The target was a DUF2281 domain-containing protein from Pseudomonadota, or possibly one domain of it: MNKENASKLWKIIQDAGDYLVGQLPDHPNHPKGRNPYAHVAICVKSKFNASYKDIPDDQLDDVIKYIEFLKENPS

The starting design was a 93-residue minibinder: SNEELRKFKRILKSWVNYLNKLLETPDEDLDTEKATRVLEVMEELLDEMEEDLNRMGEVDEKLERLVRKYMRKASILIREVYRKIRRKIRRNQ

A model of the two together, with the target as the first chain:
């Protein structure tokens, strides 16, 4: 992703993490608690098989939509 | 902006707390693959924070210094968790 789009996604990740604070359910794989900012970034990396900075620019809208899905579906 | 700095402070305090909990986790309970993925993501996001700080214009100097202090603390803790992970892997081999 170009610098402008990567910066935009970073701000979207920040806002999604803020939104998810206290909303991520406890999970057997997270017995010591959850980090909402890392959670969002890891989920994006898993879904798109790349760090958010390395996802193609033509997929920007898809990444944004997926982050909105994560905000609405805390898991 | 000062609003962005307050956000960074909030994010970094959450990360420091999480990293300290990983360091307190007994080796037998530590999921090294998951911890590694979290550390890699945290390093990437710290780089973004540094770039943002370098581009920020006029900000509260005390708040910026505090944010940078938390960034250094997070970096130190990330290295300590990596060392813990390496020691666990080596013992199991």
């Amino acid at each position: 992703m170009n610098k402008e789009n990567a910066s935009k996604l970073w701000k979207i990740i920040q806002d999604a993490g803020d939104y998810l604070v206290g909303q991520l359910p406890d999970h057997p794989n997270h017995p010591k608690g959850r980090n909402p900012y890392a959670h969002v970034a890891i989920c994006v990396k898993s879904k798109f098989n790349a760090s958010y900075k390395d996802i193609p620019d033509d997929q920007l809208d898809d990444v944004i939509k997926y982050i909105e899905f994560l905000k609405e579906n805390p898991s | 902006s000062n609003e962005e700095l307050r956000k960074f402070k909030r994010i970094l305090k959450s990360w420091v707390n999480y990293l300290n909990k990983l360091l307190e986790t007994p080796d037998e309970d530590l999921d090294t693959e998951k911890a590694t993925r979290v550390l890699e993501v945290m390093e990437e996001l710290l780089d973004e924070m540094e770039e943002d700080l370098n581009r920020m214009g006029e900000v509260d100097e005390k708040l910026e210094r505090l944010v940078r202090k938390y960034m250094r603390k997070a970096s130190i803790l990330i290295r300590e968790v990596y060392r813990k992970i390496r020691r666990k892997i080596r013992r199991n081999q």

The site on the target combined helical residues, including Trp10, Gln14, Asp15, Asp18, Tyr37, Ala38, Ala41, Ile42 and Lys53, with a loop bearing His30, Lys32 and Asn35. The binder faced it with its first two helices. All structures and outcomes here were computed, and none was confirmed by experiment. Each trial made substitutions in the best binder so far, called the baseline, and was compared with it.

Trial 1 changed Lys7 to Arg and Trp15 to Val in the first helix. Lys7 had formed a salt bridge with target Asp15, and Trp15 had rested against target Tyr37. The pair came out ahead in the prediction and became the baseline. Arg7 bridged target Asp15 and Asp18 and hydrogen-bonded to the backbone of target Gln14, while Val15 only grazed target Asn35. Binder Ser14 also gained hydrogen bonds to that asparagine. Either substitution could have supplied the benefit.

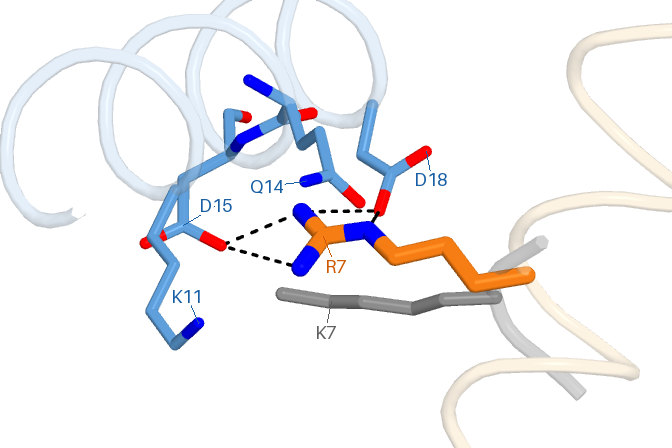
Lys7 to Arg, with the old side chain gray, the new one orange, and target Lys11, Gln14, Asp15 and Asp18 blue. In every panel, a dashed line is a polar contact in that particular model; some don't hold up in repeat predictions, and the text doesn't count them.

Trial 2 changed Arg10 to Asp, at a first-helix position that had formed a salt bridge with target Asp18. This was predicted to be severely damaging and was dropped. The binder could not be placed reliably, probably because an attraction had become a repulsion between acids.

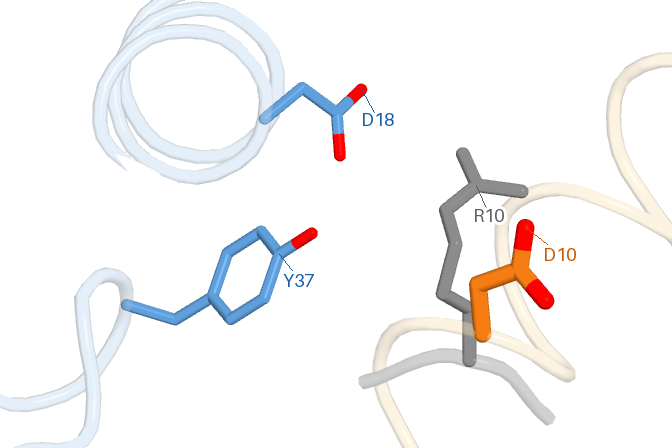
Arg10 to Asp, with target Asp18 and Tyr37.

In trial 3, Asp52 to Glu lengthened a second-helix side chain that had hydrogen-bonded to target Trp10. The variant scored level with the baseline, which stayed. Glu52 kept the bond, leaned against the ring and formed a salt bridge with target Lys11. Such bridges may add little where water competes for the charges.

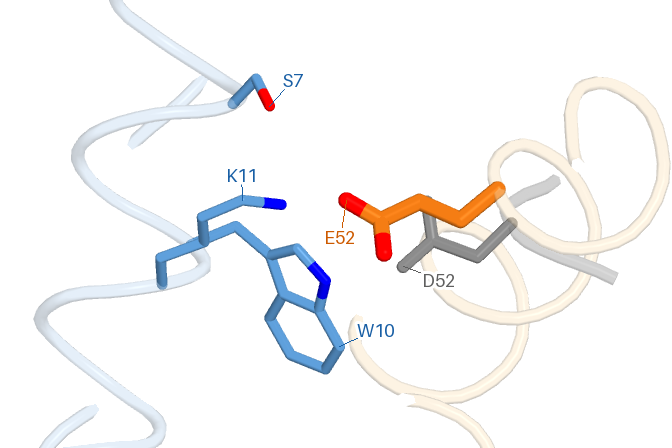
Asp52 to Glu, with target Ser7, Trp10 and Lys11.

Trial 4 combined Tyr18 to Trp with Val41 to Asp. In the first helix, Tyr18 had hydrogen-bonded to target His30 and touched target Arg34 and Asn35. In the second, Val41 had nestled among target Ala38, Ala41 and Ile42. The pair was computed to be highly unfavorable and was discarded. No reliable arrangement emerged. Burying a charge in a nonpolar patch was a likely cause, though the bulkier tryptophan may have contributed.

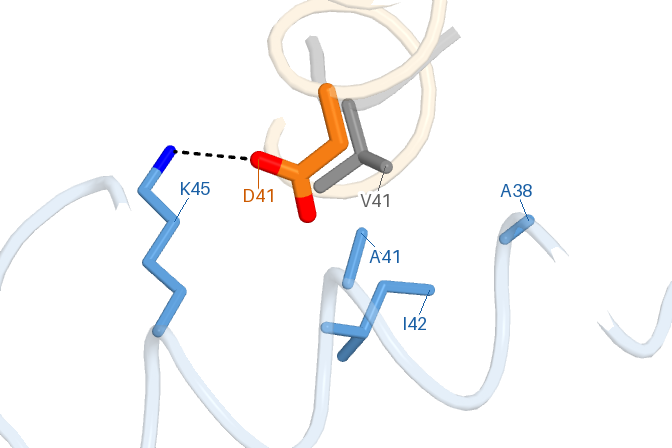
Val41 to Asp, with target Ala38, Ala41, Ile42 and Lys45.

Trial 5 changed Arg7 to Gln, removing the charge that had paired with target Asp15 and Asp18. It scored above the baseline and was carried forward. Gln7 hydrogen-bonded to both aspartates and to target Lys11, and binder Phe8 joined it against target Gln14. A smaller, neutral side chain may have suited a patch that carried both kinds of charge.

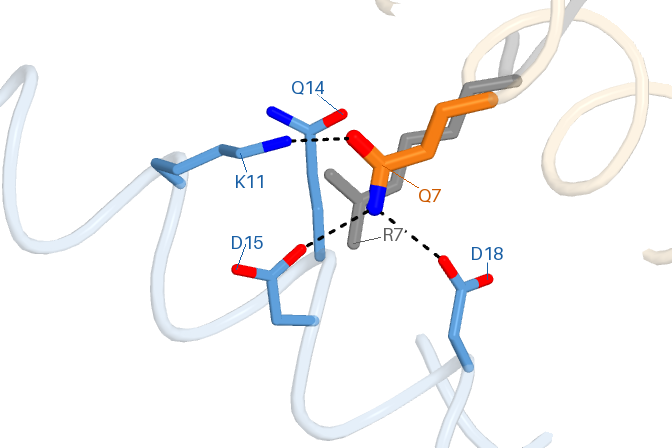
Arg7 to Gln, with target Lys11, Gln14, Asp15 and Asp18.

Trial 6 changed Lys34 to Tyr in the second helix, where the lysine had lain against target His30. The variant came out far ahead in the prediction and became the baseline. Tyr34 kept that contact and also reached target Arg34 and Ile42. Elsewhere, binder Arg37 met target Ile42, and binder Tyr18 bonded to the backbone of target Gly33. The broad, rigid ring probably covered this surface better than a flexible lysine could.

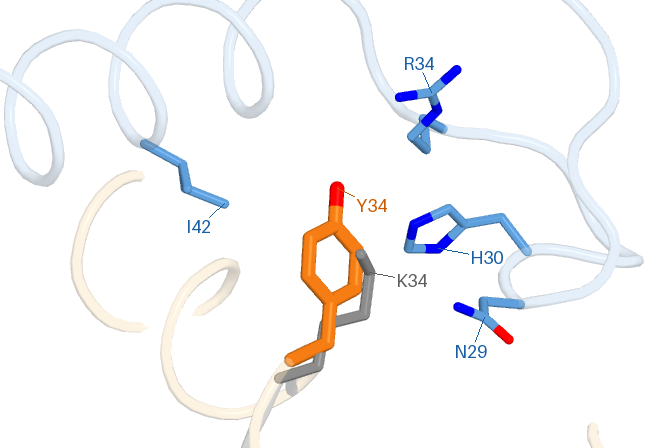
Lys34 to Tyr, with target His30, Arg34 and Ile42.

Trial 7 changed Glu48 to Gln. This second-helix glutamate had touched target Trp10, hydrogen-bonded to target Tyr52 and formed a salt bridge with target Lys53. The substitution was predicted to be tolerated, without gain, and was not kept. Gln48 still met the tryptophan and hydrogen-bonded to the other partners, suggesting that the charge was dispensable.

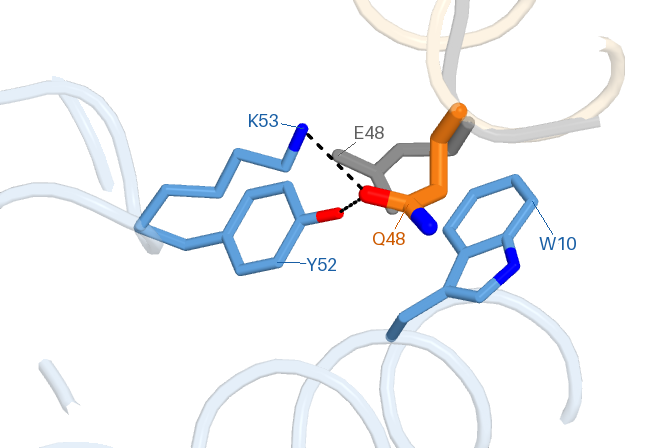
Glu48 to Gln, with target Trp10, Tyr52 and Lys53.

In trial 8, Arg37 to Gln altered a second-helix residue lying against target Ile42. The effect was computed to be neutral, and the baseline stood. Gln37 made the same contact, which presumably needed only the carbon stem that both side chains offer.

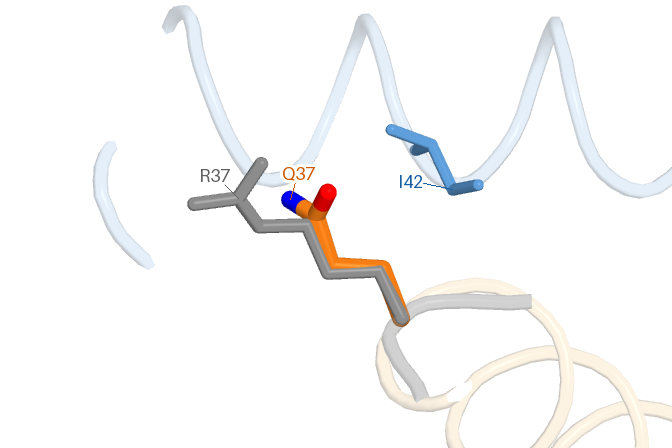
Arg37 to Gln, with target Ile42.

Trial 9 changed Ile11 to Trp in the first helix, where isoleucine had fitted against target Gln14 and Tyr37. The variant scored far below the baseline and was rejected. Trp11 retained only the tyrosine contact, and the links from binder Tyr18 to target Gly33 and from binder Glu51 to target Lys53 disappeared. The large ring may have crowded the interface and shifted the binder.

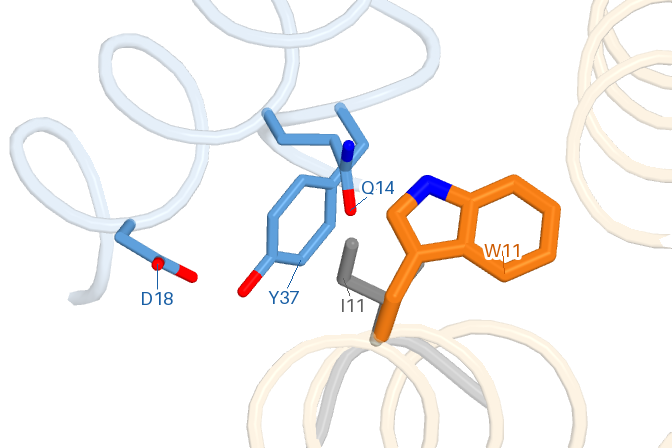
Ile11 to Trp, with target Gln14, Asp18 and Tyr37.

Trial 10 changed Gln7 to Ser, shortening the side chain that had bonded to target Lys11, Asp15 and Asp18. It came out about even in the prediction, so glutamine stayed. Ser7 hydrogen-bonded only to target Gln14. The glutamine's particular bonds therefore seemed to matter less than having a neutral, polar residue there.

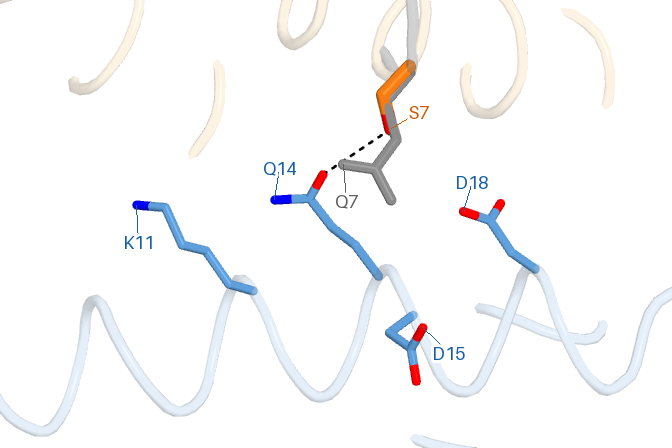
Gln7 to Ser, with target Lys11, Gln14, Asp15 and Asp18.

Trial 11 changed Arg55 to Ala in the second helix, removing a positive charge close to target Lys3. The variant scored about the same as the baseline and was set aside. Ala55 had no lasting contact with the target. Any repulsion had probably been weak, since long, flexible side chains can turn away from each other.

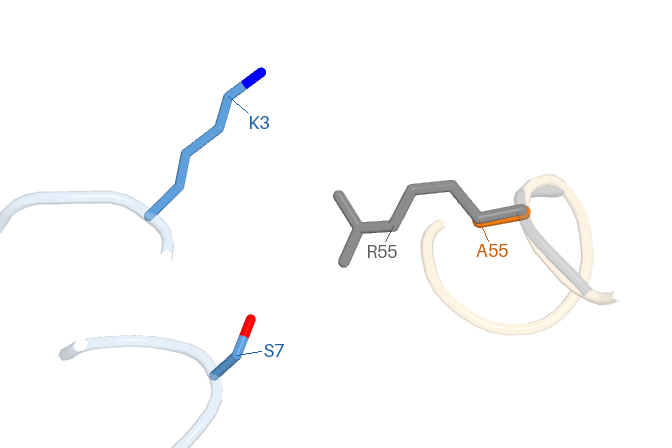
Arg55 to Ala, with target Lys3 and Ser7.

In trial 12, Ser14 to Asp replaced a first-helix residue that had touched target Tyr37 and bonded to target Asn35 through both backbone and side chain. This was computed to be unfavorable, and serine remained. Asp14 kept the backbone bond and the tyrosine contact but lost the side-chain bond, and binder Tyr18 let go of target Gly33. Aspartate may have suffered because it cannot donate a hydrogen bond as a hydroxyl does and is costly to bury.

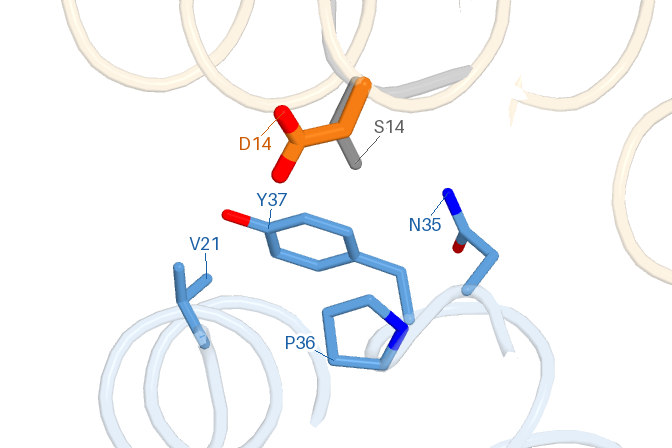
Ser14 to Asp, with target Asn35, Pro36 and Tyr37.

Trial 13 paired Ile11 to Tyr with Glu48 to Trp. Ile11 had contacted target Gln14 and Tyr37, and Glu48 had contacted target Trp10, Tyr52 and Lys53. The pair came out far behind in the prediction and was dropped. Tyr11 lost target Gln14, while Trp48 lay against target Leu9, Trp10 and Tyr52 without the former polar bonds. Binder Gln7 also lost hydrogen bonds. Crowding at position 11 would fit trial 9, but the two effects could not be separated.

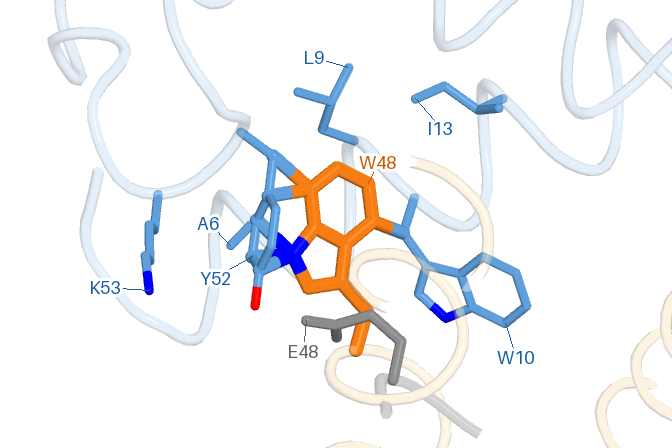
Glu48 to Trp, with target Leu9, Trp10, Tyr52 and Lys53.

Trial 14 paired Val15 to Phe with Leu45 to Met. Val15 had only brushed target Asn35, and Leu45, in the second helix, had rested against target Trp10. The combination was predicted to be advantageous and became the baseline. Phe15 reached target Tyr37, and Met45 spanned target Trp10 and Tyr37. Fuller nonpolar coverage of these rings was a plausible reason, although neither substitution was tested alone.

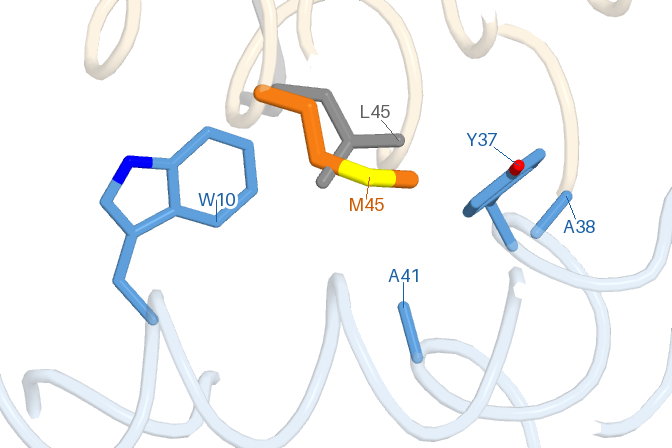
Leu45 to Met, with target Trp10, Tyr37, Ala38 and Ala41.

Trial 15 repeated Glu48 to Gln on this baseline, where the glutamate touched target Trp10 and paired with target Lys53. It was computed to make little difference and was not adopted. Gln48 again met the tryptophan and hydrogen-bonded to target Tyr52 and Lys53, apparently an even trade for the salt bridge.

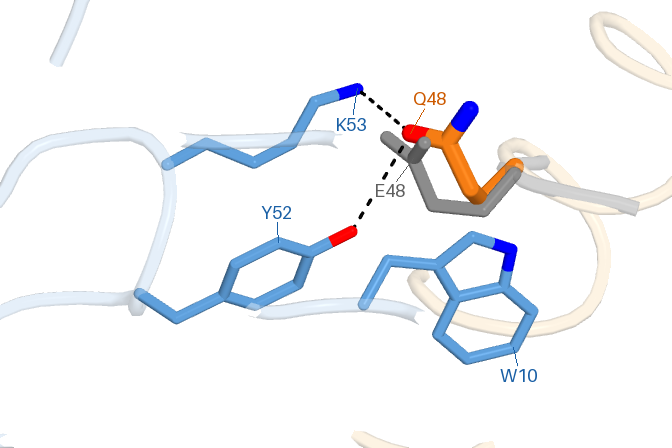
Glu48 to Gln, with target Trp10, Tyr52 and Lys53.

Trial 16 combined Ile11 to Leu with Tyr34 to Gln. Ile11 had met target Gln14 and Tyr37, and Tyr34 had spanned target His30 and Ile42. The variant scored below the baseline and was discarded. Leu11 lost target Gln14, Gln34 lost target Ile42, and binder Phe15 moved from target Tyr37 to target Asn35. Looser packing at either substituted position could have been responsible.

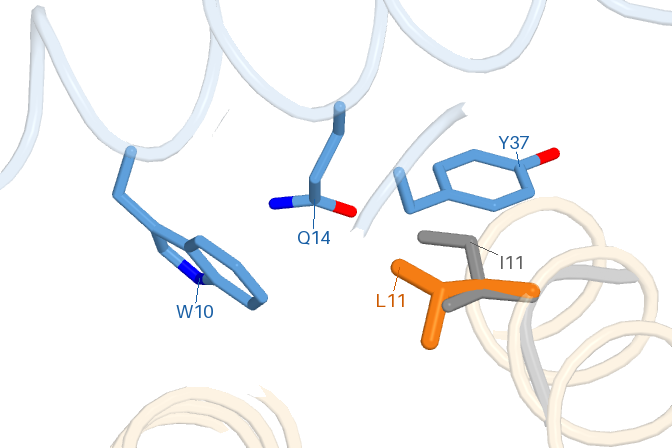
Ile11 to Leu, with target Trp10, Gln14 and Tyr37.

In trial 17, Thr25 to Trp enlarged a binder loop residue that had scarcely reached target Lys32. The substitution was predicted to be tolerated but no better, so threonine stayed. Trp25 lay against target Pro31 and Lys32. These added contacts did not explain the lack of change.

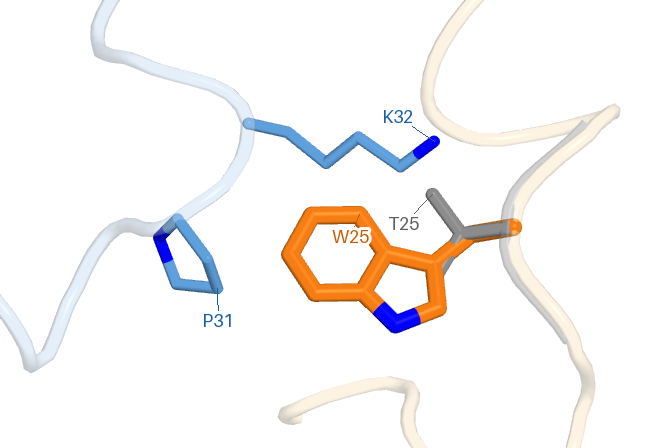
Thr25 to Trp, with target Pro31 and Lys32.

Trial 18 joined Gln7 to Arg with Arg55 to Glu. Gln7 had bonded to target Lys11, Asp15 and Asp18, and Arg55 had sat near target Lys3. The pair came out level in the prediction and was not kept. Arg7 regained its salt bridges to both aspartates and Glu55 paired with target Lys3, but binder Phe8 and Ser14 lost packing contacts. Given trial 5, a cost at position 7 might have offset a benefit at position 55, though neither was isolated here.

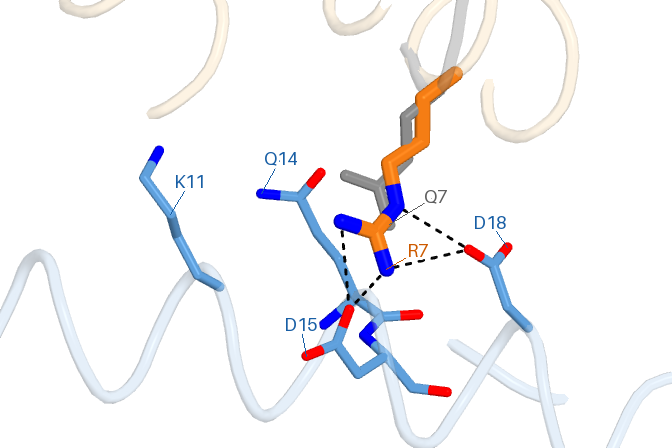
Gln7 to Arg, with target Lys11, Gln14, Asp15 and Asp18.

Trial 19 changed Thr25 to Ser, trimming the loop residue that had skimmed target Lys32. It scored on a par with the baseline, which was retained. Ser25 made the same faint contact, suggesting that this position contributed little.

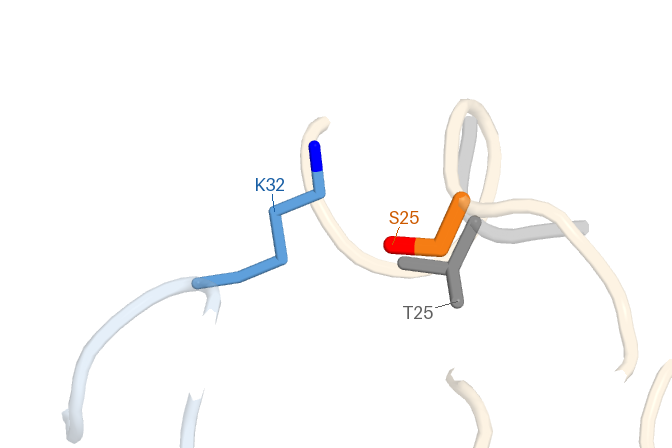
Thr25 to Ser, with target Lys32.

The best design overall was the baseline set in trial 14: SNEELRQFKRILKSFVNYLNKLLETPDEDLDTEYATRVLEVMEEMLDEMEEDLNRMGEVDEKLERLVRKYMRKASILIREVYRKIRRKIRRNQ

It differed from the start by Lys7 to Gln, Trp15 to Phe, Lys34 to Tyr and Leu45 to Met. It came out far ahead of the start in the prediction, and its interface was modelled with confidence.

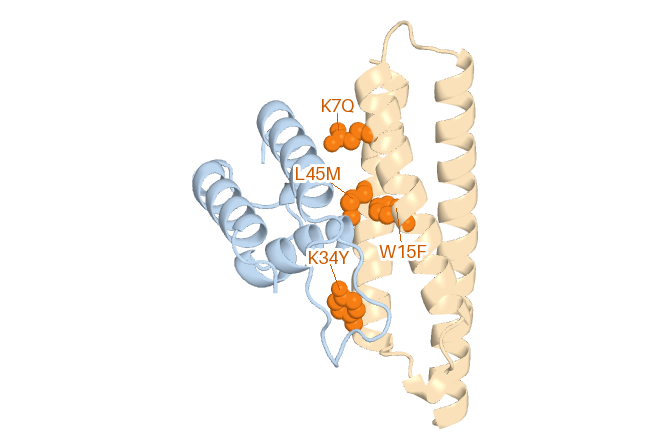
The whole final complex, with the target pale blue, the binder pale orange and the side chains that differ from the start as orange spheres.

Against this target, the predictions favored closely fitted nonpolar contacts bordered by polar ones. The clearest single gain came from an aromatic ring at binder position 34, reaching from target His30 to Ile42. Binder Ile11, Phe15 and Met45 surrounded target Tyr37, with Met45 also covering target Trp10, although Phe15 and Met45 were supported only as a pair. Binder Val41 sat against target Ala38, Ala41 and Ile42. Among the binder's polar positions, the predictions favored arginine at 10 opposite target Asp18, serine at 14 beside target Asn35, and a neutral glutamine or serine at 7. Position 48 accepted glutamate or glutamine, and the substitutions tried at 25, 37, 52 and 55 showed no clear effect. The predictions argued against aspartate at binder positions 10 and 14 and a bulky ring at 11. Less certainly, because it was tested only in a pair, they also argued against an acid at 41.